Client: The target is a peptidase inhibitor family I36 protein from Nocardia mexicana: MAVASAPVIAAAPAQAALECPYPNVCFYDDSGRRTGEFNDVTSEWQNIPPGAASHGARLAYNTRNDDVAYLRFEGGKQLCLPPGQVFDLSNGTLNGIRIAKSAKCE

The starting minibinder is: QEEEAEREFRFMRRFARRMLEDLEEREDSEEREEIKRELRELLREIEGGPSPSQVPEFFSKFNKIAKKFFKNQ

The predicted pose of the binder on its target:
Amino acid sequence: MAVASAPVIAAAPAQAALECPYPNVCFYDDSGRRTGEFNDVTSEWQNIPPGAASHGARLAYNTRNDDVAYLRFEGGKQLCLPPGQVFDLSNGTLNGIRIAKSAKCE
Amino acid sequence: QEEEAEREFRFMRRFARRMLEDLEEREDSEEREEIKRELRELLREIEGGPSPSQVPEFFSKFNKIAKKFFKNQ
Repeated sequence: MAVASAPVIAAAPAQAALECPYPNVCFYDDSGRRTGEFNDVTSEWQNIPPGAASHGARLAYNTRNDDVAYLRFEGGKQLCLPPGQVFDLSNGTLNGIRIAKSAKCE
Repeated sequence: QEEEAEREFRFMRRFARRMLEDLEEREDSEEREEIKRELRELLREIEGGPSPSQVPEFFSKFNKIAKKFFKNQ
């Protein structure tokens, strides 16, 4: 048996790299890697500072059904990510998230 | 302008390839096969060298496919 092309991966990946389990808001980098998951409903911003894996994330997916996620960017801009939506974040550098108890953007 | 568009197409291409790779490792289903077809078509269209002005059109297609992909996870 010639096994010269045997798989070089010593261990199987646990899950699909892209999966975002409910009730998370997930962030992904430029390579499509999931870099962060947030699920707390809060009245204050949850910071994503320089050096955090999700800082400057490229794409966001909100798995929730009834809660928007407000996203904050360097420079102070904000974006509302409605339930079930996938948004491109290329126009800014993500540095915060706040999940609210409202299904509609204010 | 052209540099920004190239970054956007590069992102869509890389992410679409990762979604396709993920689906190819999963058990086939009618919905997953449809998503794969849509991803392959998007990738083919991007390979055709679209103009920078087409970025919003392509990103709209990409977003629709990504939503299907994530809902099928």

Consultant: All structures and binding outcomes here are computed, with no experiment behind them.

Client: In what direction, if any, would K71M move binding?

Consultant: Its predicted binding stays about level, so the parent sequence stands. The binder's Lys71, on helix 3, only grazes target Tyr61 and Gly84, and methionine grazes just Gly84. Little seems to depend on either.

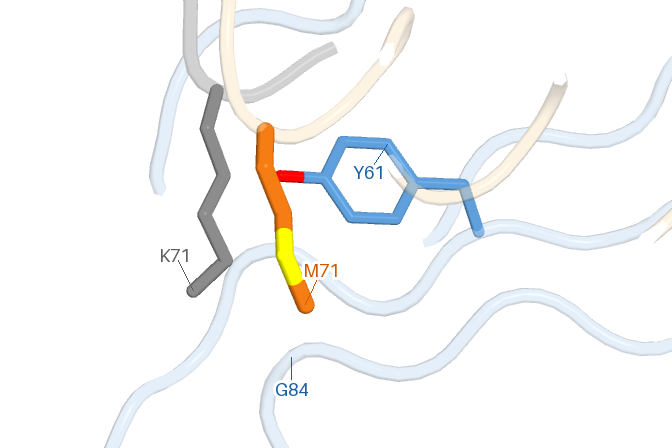
K71M near target Tyr61 and Gly84, with the old side chain gray, the new one orange and target residues blue. Throughout, dashed lines are the polar contacts of just the one model drawn; only those that persist from model to model count as bonds in the text.

Client: Is M19T with Q73H beneficial, detrimental or neutral?

Consultant: Strongly detrimental in the prediction, with no reliable docking. Binder Met19, on helix 1, only brushes target Leu18, but the terminal Gln73 lies against target Glu19 and Cys20 and hydrogen-bonds to the Cys20 backbone. Losing that bond could matter, though either mutation may be responsible.

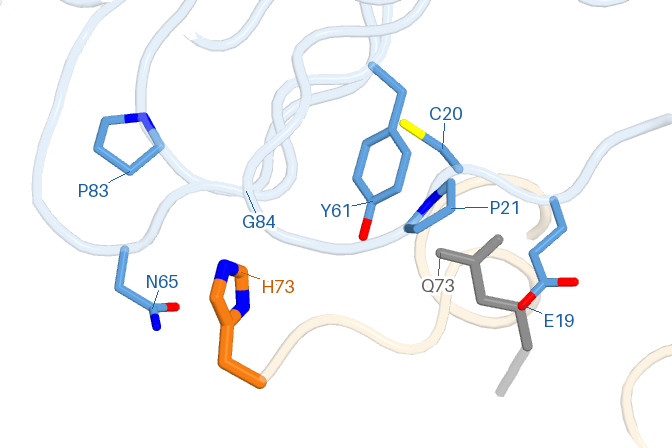
Q73H overlaid on the parent's pose, near target Glu19 and Cys20.

Client: Would N63R compromise the binder's hold?

Consultant: Unlikely; the predicted hold tightens, and this becomes the parent sequence. On helix 3, Asn63 hardly reaches target Val86. The longer arginine rests against it and hydrogen-bonds to its backbone and to target Gln85, which plausibly explains the gain. Binder Phe70 also meets Val86, while binder Phe62 leaves target Leu59.

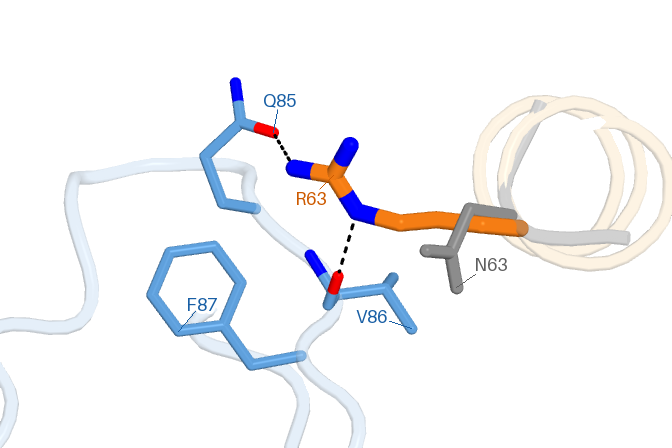
N63R beside target Gln85, Val86 and Phe87.

Client: How does the F11L, F15L, E25Q mutant compare in affinity?

Consultant: It is predicted to fall far short, with no convincing pose. On helix 1, Phe11 covers target Asp30, Arg58 and Leu59, and Phe15 covers target Leu18, Tyr28, Gly32 and Leu59. Leucines probably cannot fill the space of those rings. Binder Glu25 only skims target Gln15, so it is a less likely cause.

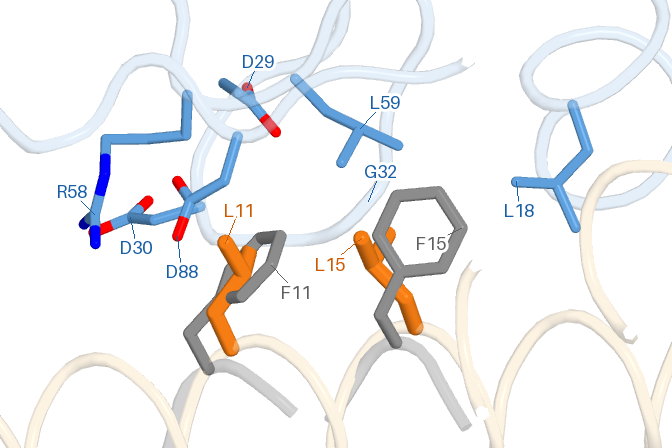
F11L and F15L near target Leu18, Asp30, Arg58 and Leu59.

Client: How would D22E with R63L change engagement?

Consultant: Modelled engagement strengthens, and both enter the parent sequence. Binder Asp22, on helix 1, scarcely reaches target Gln15 and Leu18. One carbon longer, glutamate lies against Ala17 and Leu18 and hydrogen-bonds to the Leu18 backbone. Binder Met19 also settles onto Leu18. Binder Leu63 gives up arginine's hydrogen bonds, so D22E looks the likelier contributor, but neither is tested alone.

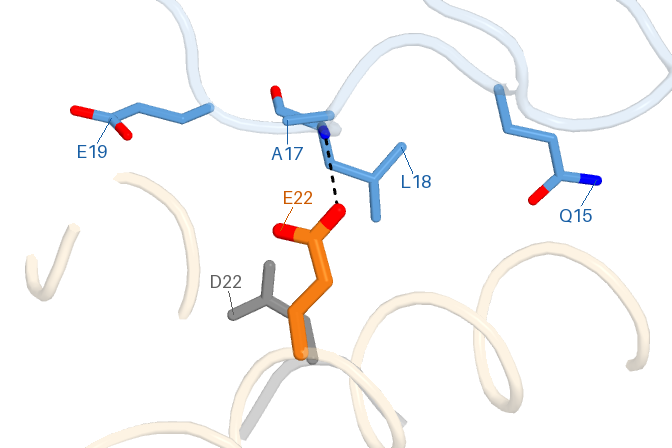
D22E beside target Ala17 and Leu18.

Client: Which way would F69M with F70M move binding?

Consultant: Downward, by prediction. Both lie on helix 3, and the methionines keep the rings' partners: target Leu18 for position 69, and target Tyr28, Tyr61 and Val86 for position 70. Met70 even adds a backbone hydrogen bond with target Cys20. Flexible chains may fit this surface less snugly than flat rings.

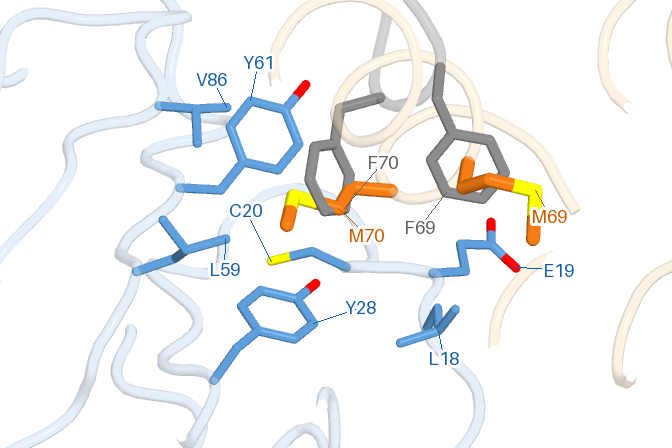
F69M and F70M near target Leu18, Tyr28, Tyr61 and Val86.

Client: What label would you give F15N?

Consultant: Severely detrimental, as computed, with no dependable pose. A small polar amide replaces the ring covering target Leu18, Tyr28, Gly32 and Leu59. Since this mutation comes alone, it points to binder Phe15 as a hydrophobic anchor.

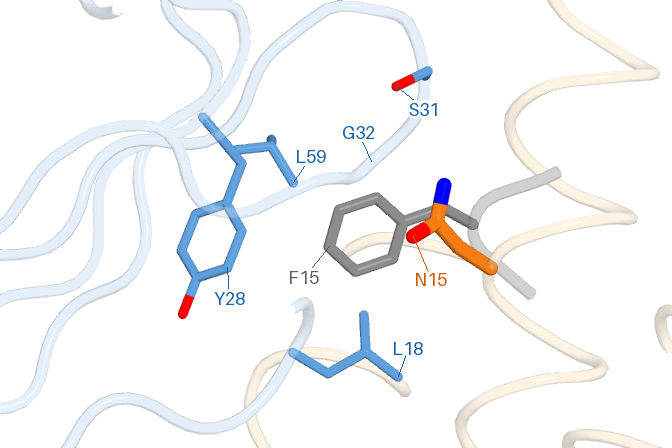
F15N near target Leu18, Tyr28, Gly32 and Leu59.

Client: Would E8F, F11L and F69L together loosen the hold?

Consultant: Yes, badly; the prediction yields no trustworthy complex. Binder Glu8, on helix 1, forms a salt bridge with target Arg58 that phenylalanine cannot make. The leucines also remove rings beside target Leu59 and Leu18, so the blame cannot be divided.

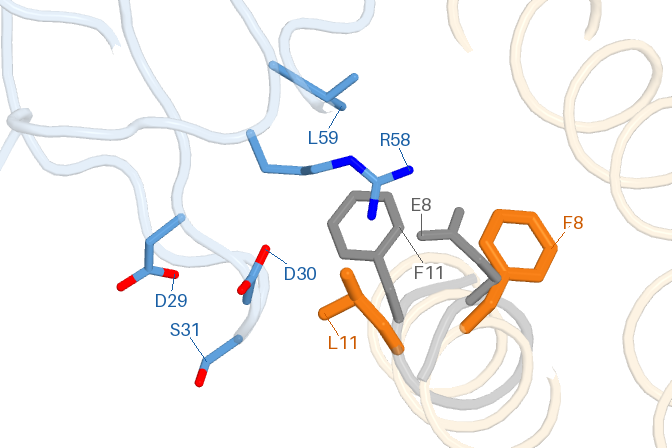
E8F and F11L overlaid on the parent's pose, near target Asp30, Arg58 and Leu59.

Client: How does the L63F, F70Y, Q73L mutant compare?

Consultant: Its expected affinity is far lower. Binder Phe63 gains contact with target Val86 and Phe87, and binder Tyr70 hydrogen-bonds to target Tyr28 and the Leu18 backbone. But binder Leu73 loses target Cys20, and binder Glu22 loses its bond to Leu18. The new contacts apparently fail to compensate.

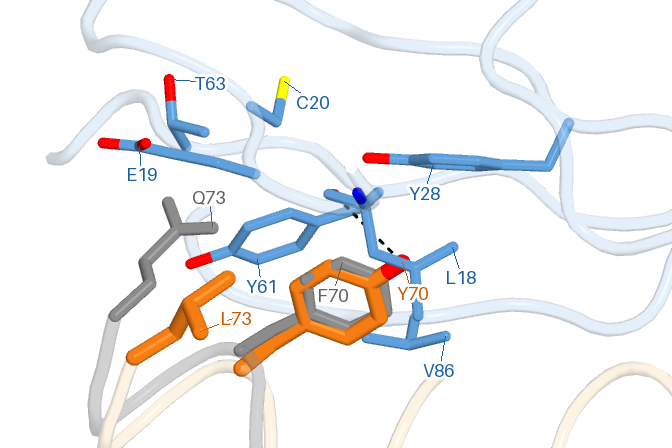
F70Y and Q73L near target Leu18, Glu19, Cys20 and Tyr28.

Client: What would E8Y do to engagement?

Consultant: It greatly weakens predicted engagement. Tyrosine leans on target Arg58 and hydrogen-bonds to target Ser90, but the salt bridge is gone. That suggests this position needs a negative charge more than extra surface.

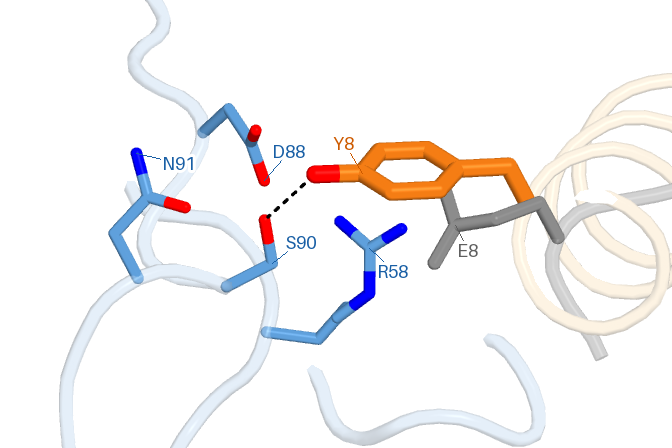
E8Y beside target Arg58 and Ser90.

Client: Where would E8D, F11Y and F70S take binding?

Consultant: Far downward in the prediction, with no settled pose. Aspartate keeps the charge, but tyrosine adds a hydroxyl near target Asp30, Arg58 and Leu59, and serine removes the ring against target Tyr28, Tyr61 and Val86. I suspect those two, though neither is isolated.

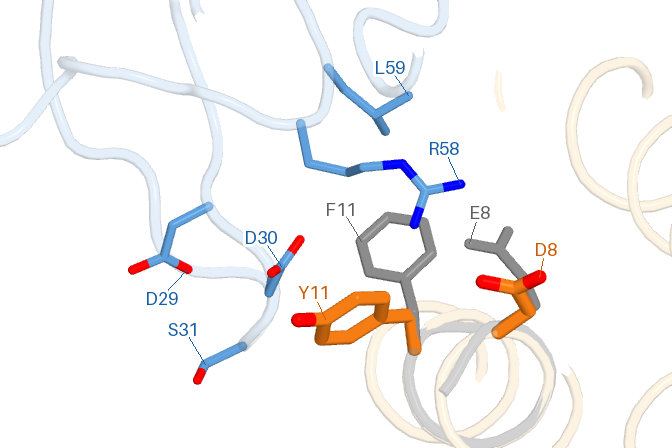
E8D and F11Y overlaid on the parent's pose, near target Asp30, Arg58 and Leu59.

Client: How would you label K67I with Q73E?

Consultant: Highly detrimental, as modelled. On helix 3, Ile67 sits more closely against target Val86 than lysine does. However, binder Glu73 loses the bond to target Cys20 and brings a negative charge beside target Glu19. Repulsion and the missing amide donor are plausible causes.

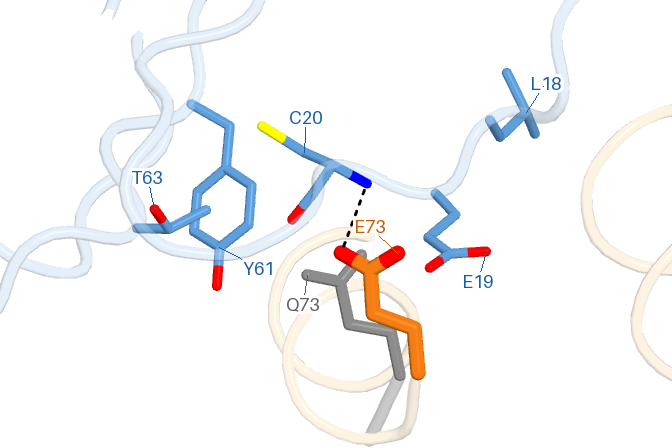
Q73E near target Glu19 and Cys20.

Client: Would E8Q with F70L compromise the hold?

Consultant: Yes, the predicted hold loosens. Binder Gln8 offers target Arg58 a hydrogen bond in place of a salt bridge. Binder Leu70 keeps target Tyr61 and Val86 but no longer reaches Tyr28. Either loss could contribute.

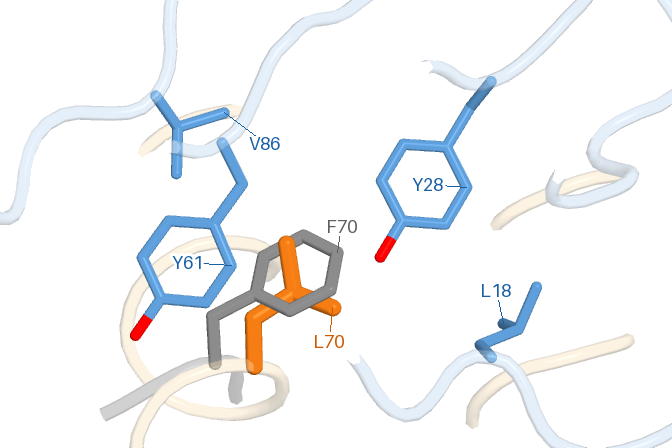
F70L near target Tyr28, Tyr61 and Val86.

Client: How does the F15Y, E22Y, F59H mutant measure up?

Consultant: Its computed affinity falls far short. Binder Tyr15 hydrogen-bonds to the target's Asp29 backbone but loses Leu18 and Tyr28. Binder Tyr22 trades the Leu18 backbone bond for one to target Glu19. On helix 3, His59 only skims target Arg58 and Asp88, where phenylalanine rests firmly. The new polar bonds seem a poor exchange for that packing.

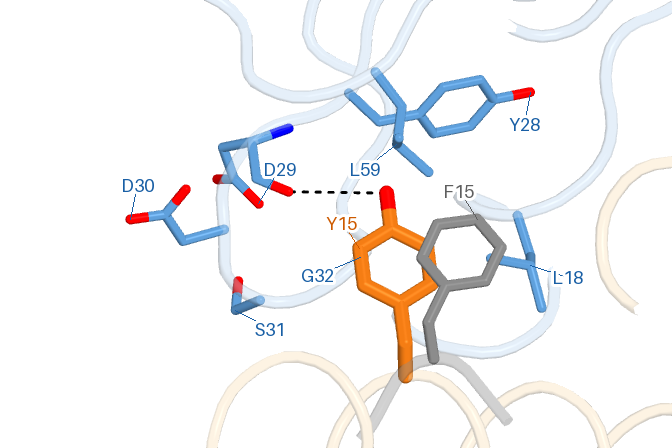
F15Y near target Leu18, Tyr28 and Asp29.

Client: How would F11H, F59Q and F62Y affect engagement?

Consultant: They weaken it in the model. Binder His11 keeps target Asp30 and Arg58 and bonds to the Asp30 backbone, but loses Leu59. Binder Tyr62 also draws back from Leu59, and binder Gln59 loses Arg58 and only brushes target Asp88. Leaving the nonpolar Leu59 less covered may be the cost.

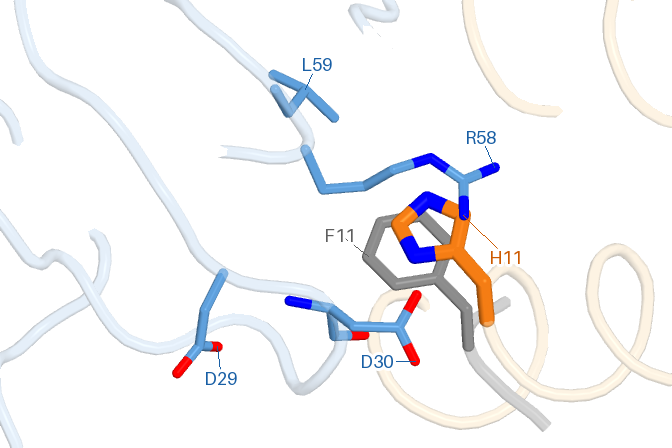
F11H near target Asp30, Arg58 and Leu59.

Client: Which way would E4K, E8D and F59M move binding?

Consultant: Upward, by prediction, and all three join the parent sequence. On helix 1, Glu4 has no lasting target contact, whereas Lys4 hydrogen-bonds to target Ser90. Binder Asp8 preserves the salt bridge with target Arg58, and binder Met59 keeps target Asp88 while releasing Arg58. The new bond may help, but the credit belongs to the set.

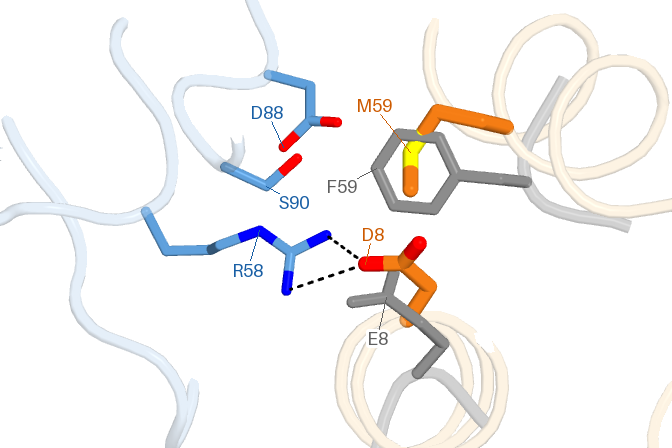
F59M and E8D near target Arg58, Asp88 and Ser90.

Client: Which label fits F11L, F62M and F69Y together?

Consultant: Strongly detrimental, in the prediction. Binder Leu11 keeps target Asp30 and Arg58 but loses Leu59, which binder position 62 only grazes before or after. Binder Tyr69 still meets target Leu18, while binder Glu22 lets go of it. Poorer coverage of both leucines may explain the drop.

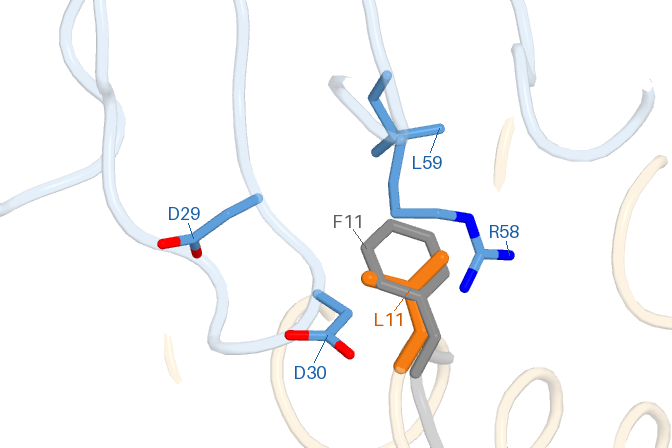
F11L near target Asp30, Arg58 and Leu59.

Client: Would F11V, F15S and M59H undermine the hold?

Consultant: Yes, severely, with no credible docking predicted. Both helix 1 rings over target Leu59 give way to much smaller side chains, probably removing the core of the interface. The effect of replacing binder Met59 beside target Asp88 cannot be separated out.

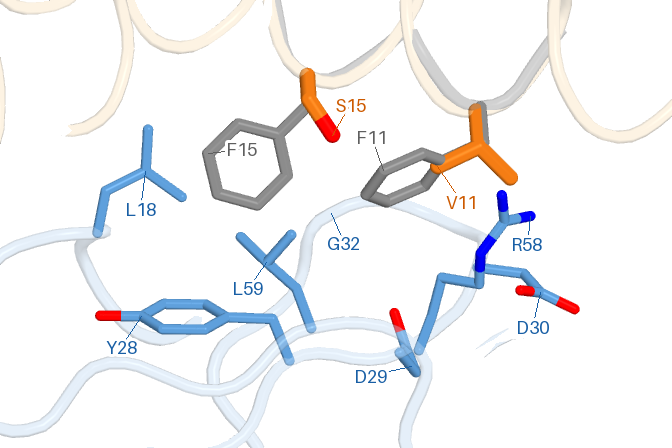
F11V and F15S overlaid on the parent's pose, near target Leu18, Tyr28, Arg58 and Leu59.

Client: How does F70H compare with the parent sequence?

Consultant: Its predicted affinity falls short, so the parent stands. Histidine still meets target Tyr28 and Tyr61 but loses Val86. A smaller, more polar ring seems less suited to this hydrophobic patch.

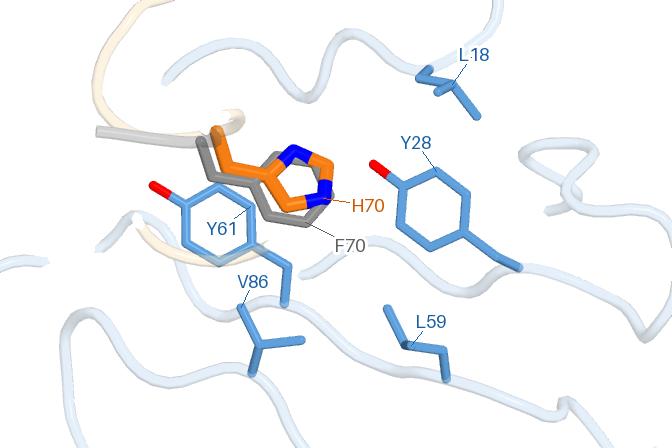
F70H near target Tyr28, Tyr61 and Val86.

Client: Which design is best overall?

Consultant: The one carrying E4K, E8D, D22E, F59M and N63L relative to the start. It is predicted to bind far better, with a confidently modelled interface. Its sequence is: QEEKAERDFRFMRRFARRMLEELEEREDSEEREEIKRELRELLREIEGGPSPSQVPEFMSKFLKIAKKFFKNQ

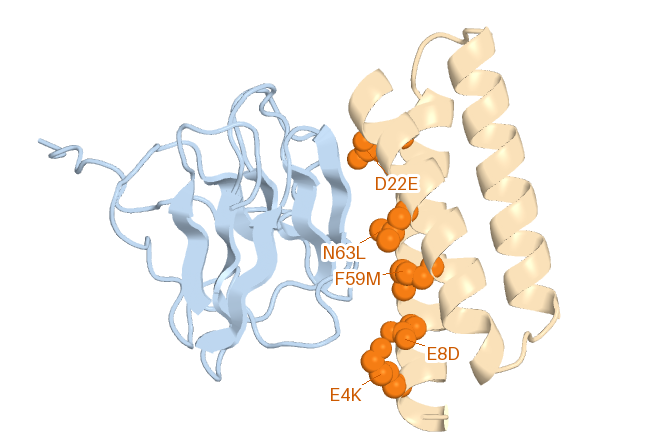
The final complex, with the target pale blue, the binder pale orange and side chains that differ from the start as orange spheres.

Client: What does this target want from a binder?

Consultant: The predictions favor phenylalanines at binder positions 11, 15 and 70, covering the target's Leu18, Tyr28, Leu59, Tyr61 and Val86, with Phe69 also against Leu18. Single mutations support this at 15 and 70, while the evidence at 11 and 69 comes from combinations.

Around that core, they favor an acid at binder position 8 for target Arg58, Glu22 reaching the target's Leu18 backbone, and Gln73 bonding to its Cys20 backbone. Lys4 and Met59 belong to a favorable set, position 63 accepts arginine or leucine, and position 71 tolerates methionine.

They disfavor shrinking the core rings or making them polar, removing the charge at position 8, and probably placing an acid beside target Glu19. Extra hydrogen bonds do not appear to repay lost hydrophobic coverage.